The target is a bacterial carrier domain-containing protein.

Target sequence: MTIEEKITLIAETLDTDQDNIKPDAELKSIEEWDSMGVISTIAMLDRKFGKILSAEQIEELKTVQDILNLMI

Starting nanobody, numbered sequentially rather than by an antibody scheme: ELQLVESGGGLVQAGGSLTVSCAASGFTLSDDFMGWSRQAPGKERELVAGILRSGDTIYADTVKGRFTISRDNAKNTLYLQMNSLKPEDTAMYYCARGVYGESGGSRFKFYWGQGTQVTVSG

Computed backbone of the complex, before any changes:
């Protein structure tokens, strides 16, 4: 899966414009990174990539790149 | 037909406790997410508690240590135990269900019940 495809999937998961999803963007700066967006991202990482994150691991996510690193 | 039916709301004094329930029909509670949200008049809906597909629980900071989410898979029922209630907890409480890829896509979709009113007097 290319980085562009991963960015598209993140934007779709958060229901936001792809232009908001830059690898170096801070997640806190993204309006859709709220409790719903976090839960949707957890579900995507589990279902698409088999990555099961704890609540503590979610709190460690700071940038879009941190999500991209789990999409393998 | 898929349904989420909340019950157990009411009027309670500050410092008191209350349990709200959510009965699910037409599906099982072992989906990608089950939880509780709330909405006070003039405020945005806030997710307060959830159970992830992994079984891990999550809580909003505003309710940590006071609220406990649980489910009974045999009864297909989700519970929210609310302790040390404050007037700011006054809201309509909605059961929430989240499902990833239900129609074969990559989308996560939330479903909500009708809500049950919790009023905390001062």
């Amino acid at each position: 899966m290319t980085i562009e495809e991963k960015i598209t999937l993140i934007a779709e998961t958060l229901d936001t414009d792809q232009d908001n999803i830059k690898p170096d963007a801070e997640l806190k700066s993204i309006e859709e990174w709220d409790s719903m967006g976090v839960i949707s991202t957890i579900a995507m990482l589990d279902r698409k990539f088999g990555k099961i994150l704890s609540a503590e691991q979610i709190e460690e996510l700071k940038t879009v790149q941190d999500i991209l690193n789990l999409m393998i | 037909e898929l349904q989420l039916v909340e019950s157990g709301g009411g009027l309670v004094q500050a410092g008191g406790s209350l349990t709200v329930s959510c009965a699910a029909s037409g599906f099982t509670l072992s989906d990608d997410f089950m939880g509780w949200s709330r909405q006070a008049p003039g405020k945005e809906r806030e997710l307060v508690a959830g159970i992830l597909r992994s079984g891990d629980t999550i809580y909003a900071d505003t309710v940590k240590g006071r609220f406990t989410i649980s489910r009974d898979n045999a009864k297909n029922t989700l519970y929210l135990q609310m302790n040390s209630l404050k007037p700011e907890d006054t809201a309509m409480y909605y059961c929430a269900r989240g499902v990833y890829g239900e129609s074969g896509g990559s989308r996560f979709k939330f479903y909500w019940g009708q809500g049950t009113q919790v009023t905390v007097s001062g």

The structures and binding effects described here, however plausible, are computed predictions and were not measured.

## Candidate 1: Y100→W and G104→D

Both substitutions lay in the binder's CDR3 loop, where Y100 rested against target A43, M44, R47 and K48, and G104 had no stable contact. The predicted affinity improved over the starting design, and both were kept.

W100 held target A43, M44 and R47, D104 found no partner, and binder D32 lost its salt bridge to target R47. The larger ring may have covered this helix better, but neither substitution was tested alone.

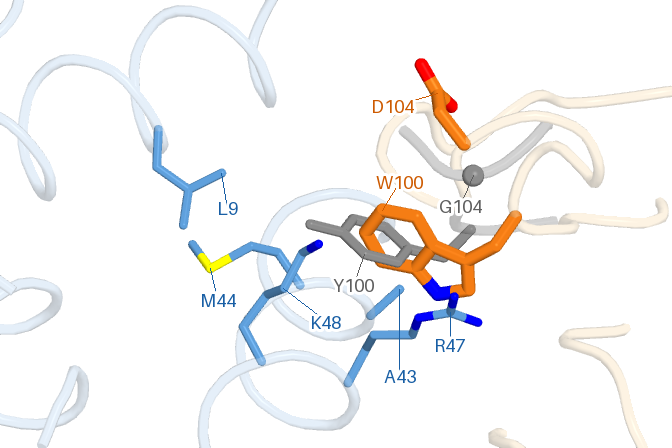
Y100→W and G104→D with target A43, M44, R47 and K48, showing old side chains in gray, new ones in orange and target residues in blue. In every panel, a dashed line is a polar contact in that particular model; a bond that most other predictions lack is treated as absent in the text.

## Candidate 2: F33→V and D56→I

F33 in CDR1 lay against target I39, while D56 in CDR2 only grazed target L53. The computed binding verdict was favorable, and both substitutions were carried forward.

V33 retained the I39 contact, and I56 settled against target S54 and A55. Replacing a carboxylate with a hydrophobic side chain plausibly suited this uncharged patch, although V33 may also have contributed.

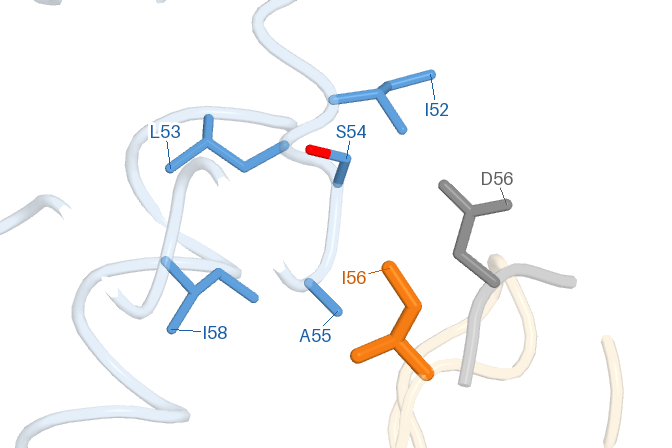
D56→I beside target L53, S54 and A55.

## Candidate 3: I56→Y and E102→T

Binder I56 contacted target S54 and A55, whereas E102 in CDR3 had no lasting partner. In the prediction, the pair appeared to impair binding severely and was dropped.

Y56 touched target I58 instead, and T102 stayed unengaged. The ring may have been too bulky for the site isoleucine had occupied, though the change at 102 could share the blame.

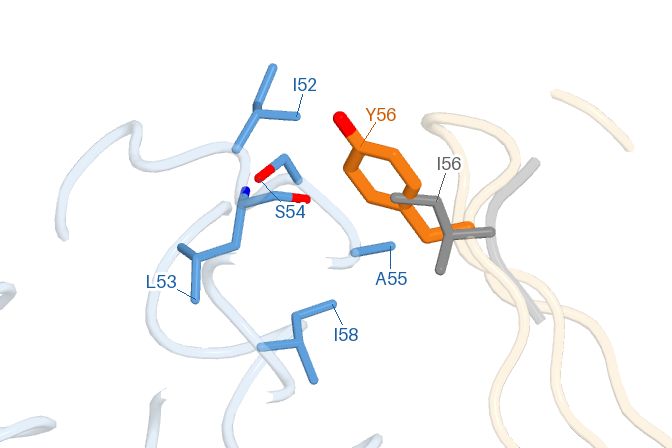
I56→Y beside target S54, A55 and I58.

## Candidate 4: G50→F and S106→Q

G50 in CDR2 lightly touched target I39, and S106 in CDR3 brushed target K48. This binder was predicted to be a much weaker hit than the best design so far.

F50 pressed against I39, and Q106 skimmed target E12 and K48. The binder shifted, losing the backbone hydrogen bond between its framework residue L47 and target S35. A ring where glycine had no side chain may have levered it out of place.

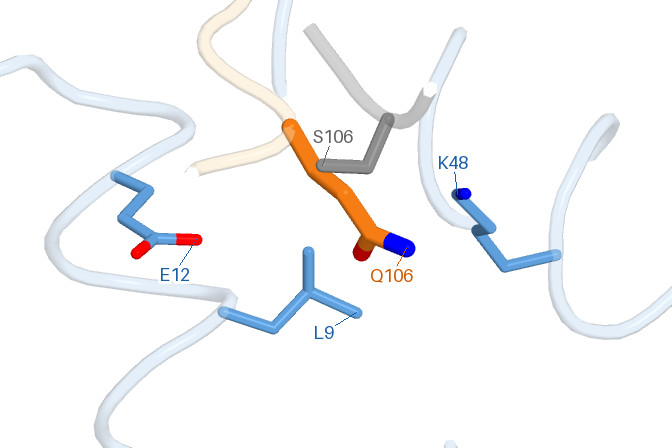
S106→Q near target L9, E12 and K48.

## Candidate 5: I56→S

This single substitution replaced the CDR2 isoleucine lying against target S54 and A55. The predicted affinity declined sharply from the best design so far.

S56 made only a glancing contact with target I52, and the binder moved. Because nothing else was substituted, the loss belonged to position 56, where a small polar residue probably offered too little packing surface.

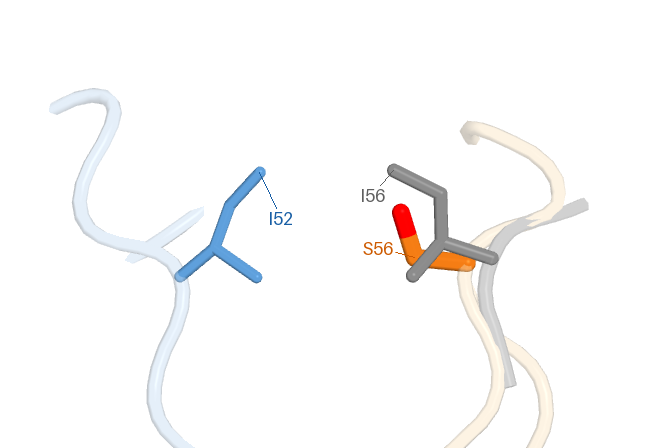
I56→S near target I52, with the old binder laid onto the new pose.

## Candidate 6: S106→V

Binder S106 sat at the edge of the interface, just reaching target K48. For valine here, the computed binding verdict was neutral, and serine stayed.

V106 brushed target L9, E12 and K48 without settling against any of them. Such light contacts apparently added little.

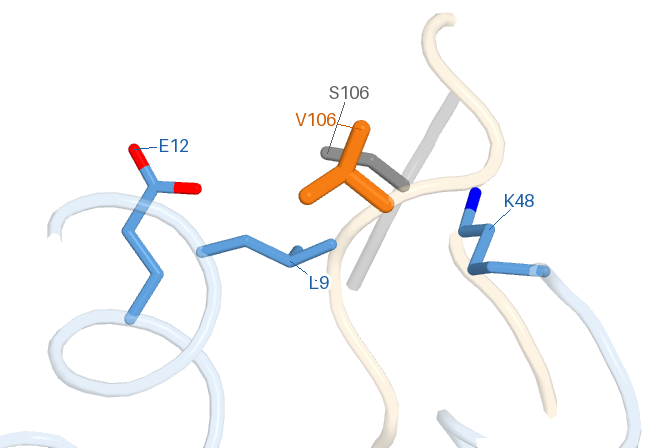
S106→V near target L9, E12 and K48.

## Candidate 7: W100→F and F110→Y

In the best design so far, CDR3 residue W100 covered target A43, M44, R47 and K48, and F110 lay against target M36 and I39. The substitutions appeared to impair modelled binding and were not kept.

F100 preserved the tryptophan's contacts, but Y110 lost I39. This suggested that a hydroxyl fitted poorly on the nonpolar patch, although the pairing left the cause uncertain.

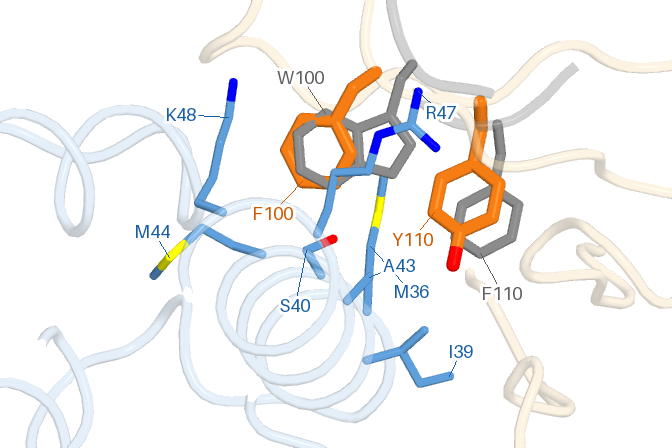
W100→F and F110→Y with target M36, I39, A43, M44, R47 and K48.

## Candidate 8: L52→D and S106→P

L52 in CDR2 rested on target I39 and I42, and S106 grazed target K48. The resulting binder was predicted to be a comparable hit to the best design so far, which remained in place.

D52 kept only I42, while P106 lightly touched target L9, E12 and K48. Charge beside hydrophobic residues is usually costly, so the tolerance hinted that leucine contributed little, unless proline compensated.

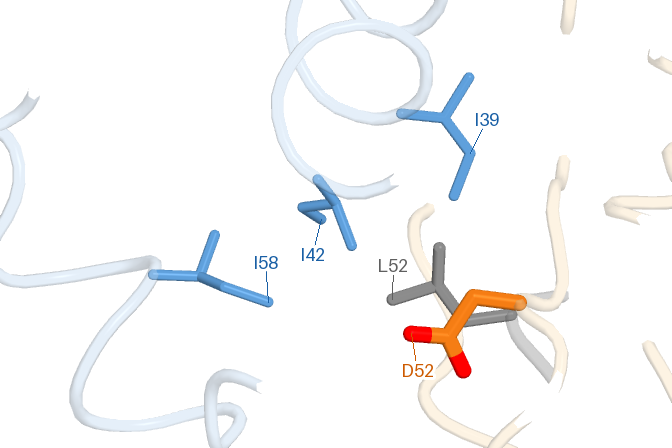
L52→D near target I39, I42 and I58.

## Candidate 9: D32→Y and W100→F

D32 in CDR1 had no stable contact by this point, and W100 lay across target A43, M44, R47 and K48. The expected affinity improved over the best design so far, and both substitutions were adopted.

Y32 remained unengaged, and F100 kept all those contacts except K48. Elsewhere, binder I56 gained target I58, and binder F108 gained target M36. The contacts did not clearly explain the gain, but the tolerance of F100 made F110→Y the likelier culprit in candidate 7.

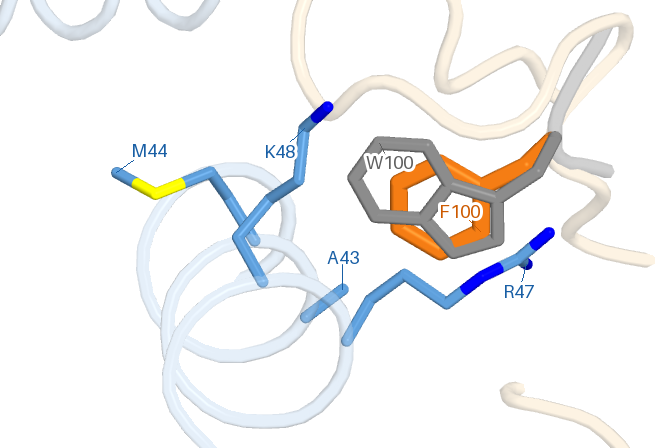
W100→F with target A43, M44, R47 and K48.

## Candidate 10: Y59→Q and F100→M

Y59 in CDR2 skimmed target S35, and F100 contacted target A43, M44 and R47. The predicted binding verdict on this pair was strongly unfavorable.

Both new residues kept their predecessors' partners, so those contacts did not account for the loss. Flexible methionine may have been a poor replacement for a flat ring, or Y59 may have supported the binder's own structure.

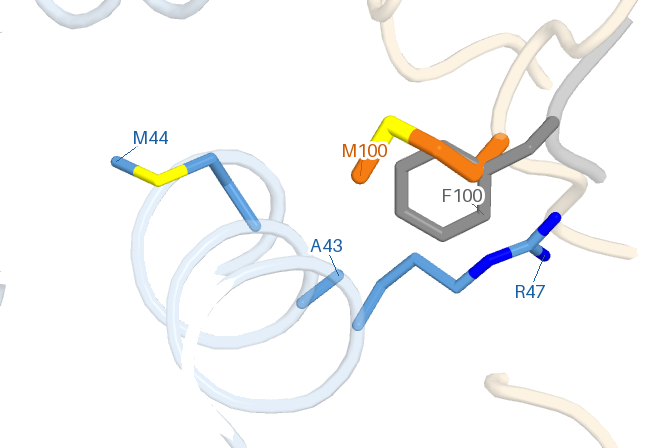
F100→M with target A43, M44 and R47.

## Candidate 11: S103→W and F108→H

Within CDR3, S103 had no regular partner, while F108 nestled against target M36, S40 and A43. Together the substitutions appeared to impair predicted binding greatly.

The binder could not be placed reliably, so its new contacts were unknown. The more polar histidine may have weakened packing, or the added tryptophan may have disturbed the loop.

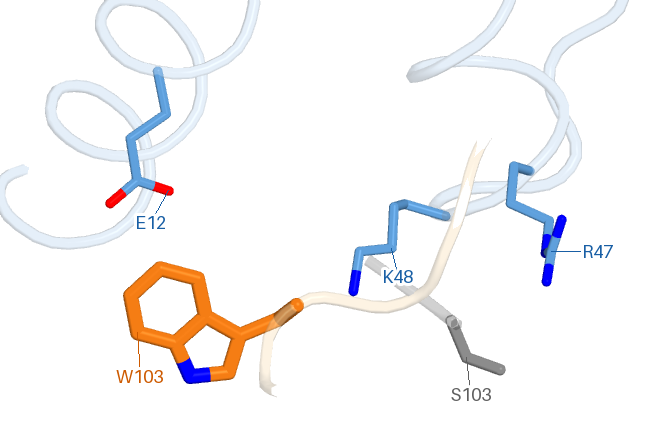
S103→W near target E12, R47 and K48, with the variant laid onto the earlier design's pose.

## Candidate 12: I58→V and D104→G

The binder's I58, in CDR2, touched target S35 and V38, and D104 made no persistent contact. This binder was modelled as a weaker hit than the best design so far.

V58 kept both partners, and G104 had none. The shorter valine may have fitted less snugly, or glycine may have loosened CDR3, but the contacts could not settle it.

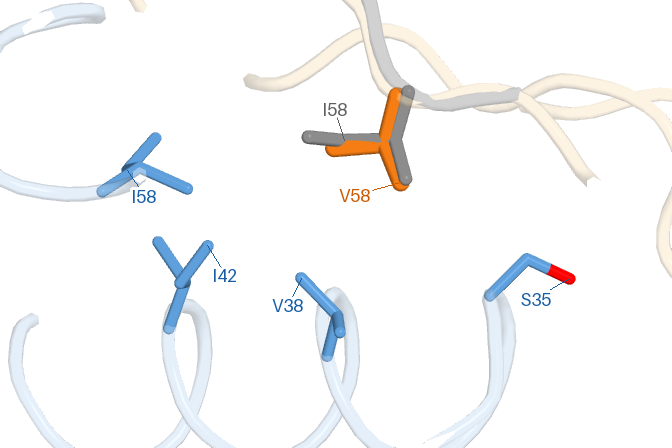
Binder I58→V near target S35, V38 and I42.

## Candidate 13: D104→S and F108→S

Serine replaced both the unengaged D104 and F108, whose ring met target M36, S40 and A43. The computed affinity fell far below that of the best design so far.

No dependable arrangement of the complex emerged. Both candidates lacking F108 had fared badly, which suggested that its ring anchored the interface, though each carried a second substitution.

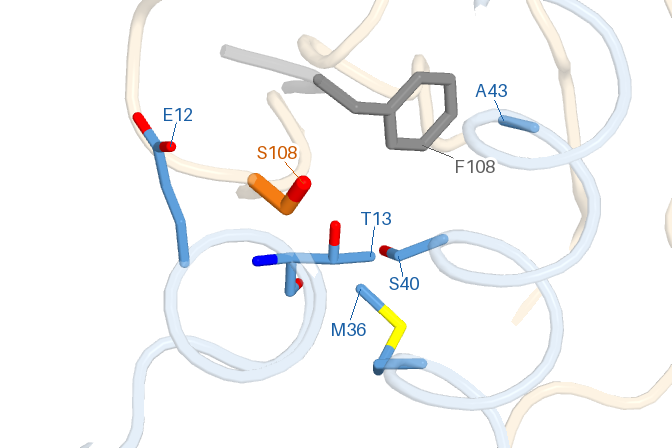
F108→S with target M36, S40 and A43.

## Candidate 14: L52→R and R53→Y

In CDR2, L52 contacted target I39 and I42, and R53 formed a salt bridge with target D46. The modelled binding verdict was heavily unfavorable.

The binder's position became uncertain. Tyrosine could not supply the charge for that bridge, and a long, charged arginine probably fitted poorly beside the target's isoleucines. Either could have caused the loss.

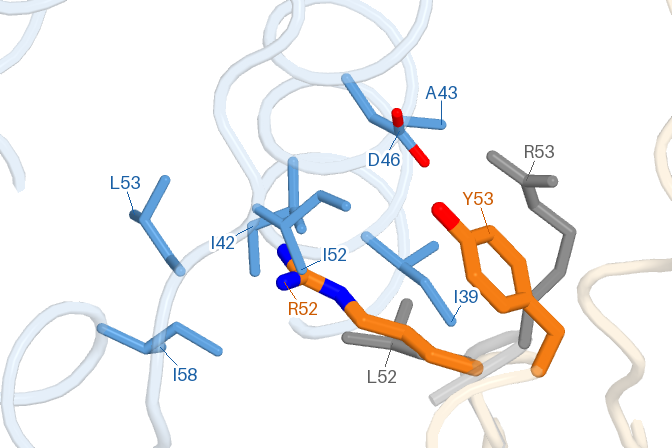
L52→R and R53→Y near target I39, I42 and D46, with the variant laid onto the earlier design's pose.

## Candidate 15: F100→Q

Binder F100 lay against target A43, M44 and R47. Its replacement by glutamine appeared to impair binding drastically in the prediction.

There was no trustworthy pose to inspect, but the effect belonged to position 100 alone. Along with the methionine candidate, it suggested that this stretch of helix preferred a broad aromatic surface to a flexible chain.

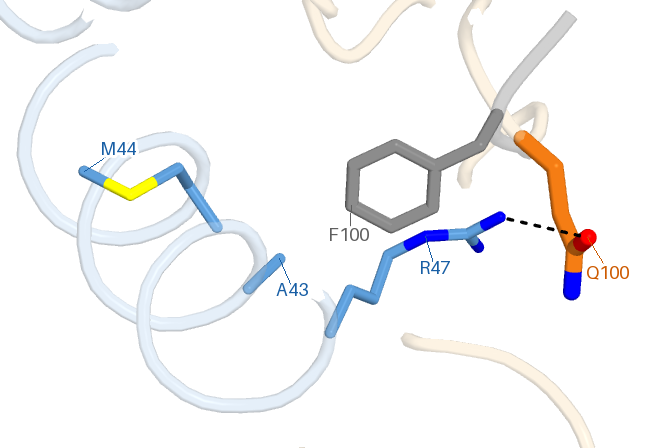
F100→Q with target A43, M44 and R47.

## Candidate 16: I56→W and S103→Y

Binder I56 touched target S54, A55 and I58, while S103 had no steady partner. The candidate was predicted to be a far weaker hit than the best design so far.

Its placement on the target was unresolved. As in candidate 3, an aromatic residue may have overfilled position 56, although a large ring at 103 had also accompanied the loss in candidate 11.

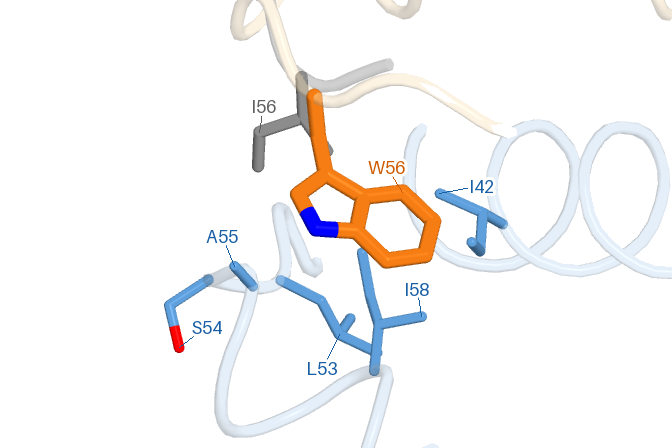
I56→W beside target S54, A55 and I58.

## Candidate 17: L52→A

This substitution shortened the CDR2 leucine resting on target I39 and I42. The predicted affinity improved over the best design so far, and alanine was kept.

A52 only brushed those residues, but binder L47 and I58 now both reached target I39, and binder R107 met target E12. Binder I56 lost target I58. Removing bulk probably let neighboring side chains seat better, consistent with the earlier tolerance of aspartate and the loss seen with arginine.

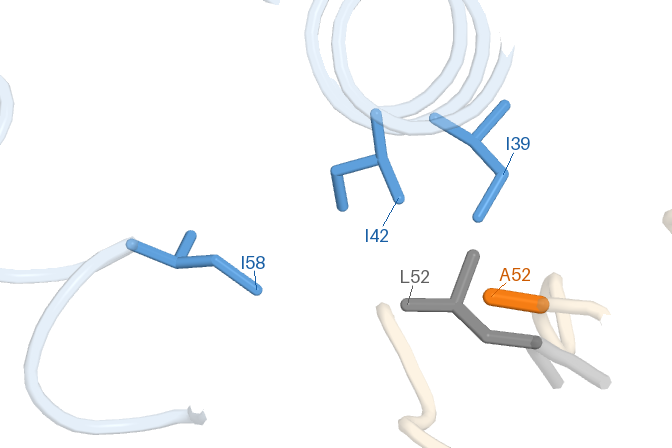
L52→A near target I39, I42 and I58.

## What the target wants from a binder

Candidate 17 was the best design overall, with predicted binding far better than at the start. It carried D32→Y, F33→V, L52→A, D56→I, Y100→F and G104→D.

Final sequence: ELQLVESGGGLVQAGGSLTVSCAASGFTLSDYVMGWSRQAPGKERELVAGIARSGITIYADTVKGRFTISRDNAKNTLYLQMNSLKPEDTAMYYCARGVFGESDGSRFKFYWGQGTQVTVSG

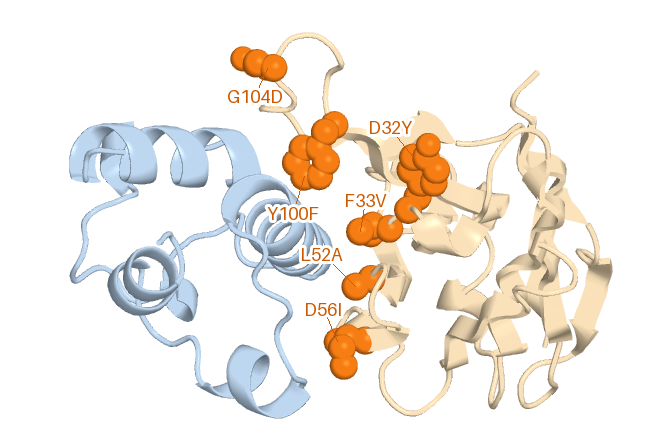
The final complex, with the target in pale blue, the binder in pale orange and side chains that differ from the start as orange spheres.

The predictions favored largely hydrophobic coverage of the target helix from S35 to R47. In CDR3, that meant an aromatic residue at 100 against target A43, M44 and R47, and probably phenylalanines at 108, against S40 and A43, and at 110, against M36 and I39. The binder's aliphatic V33, L47 and I58 also gathered around target I39. Two polar links accompanied this packing: the backbone hydrogen bond from binder L47 to target S35, and the salt bridge from binder R53 to target D46.

In CDR2, the predictions favored a small residue at 52 and a medium-sized hydrophobic one at 56, beside target S54. They most clearly disfavored serine at 56 and glutamine at 100. Paired substitutions argued less firmly against large rings at 50, 56 or 103, tyrosine at 110, and the removal of F108 or R53.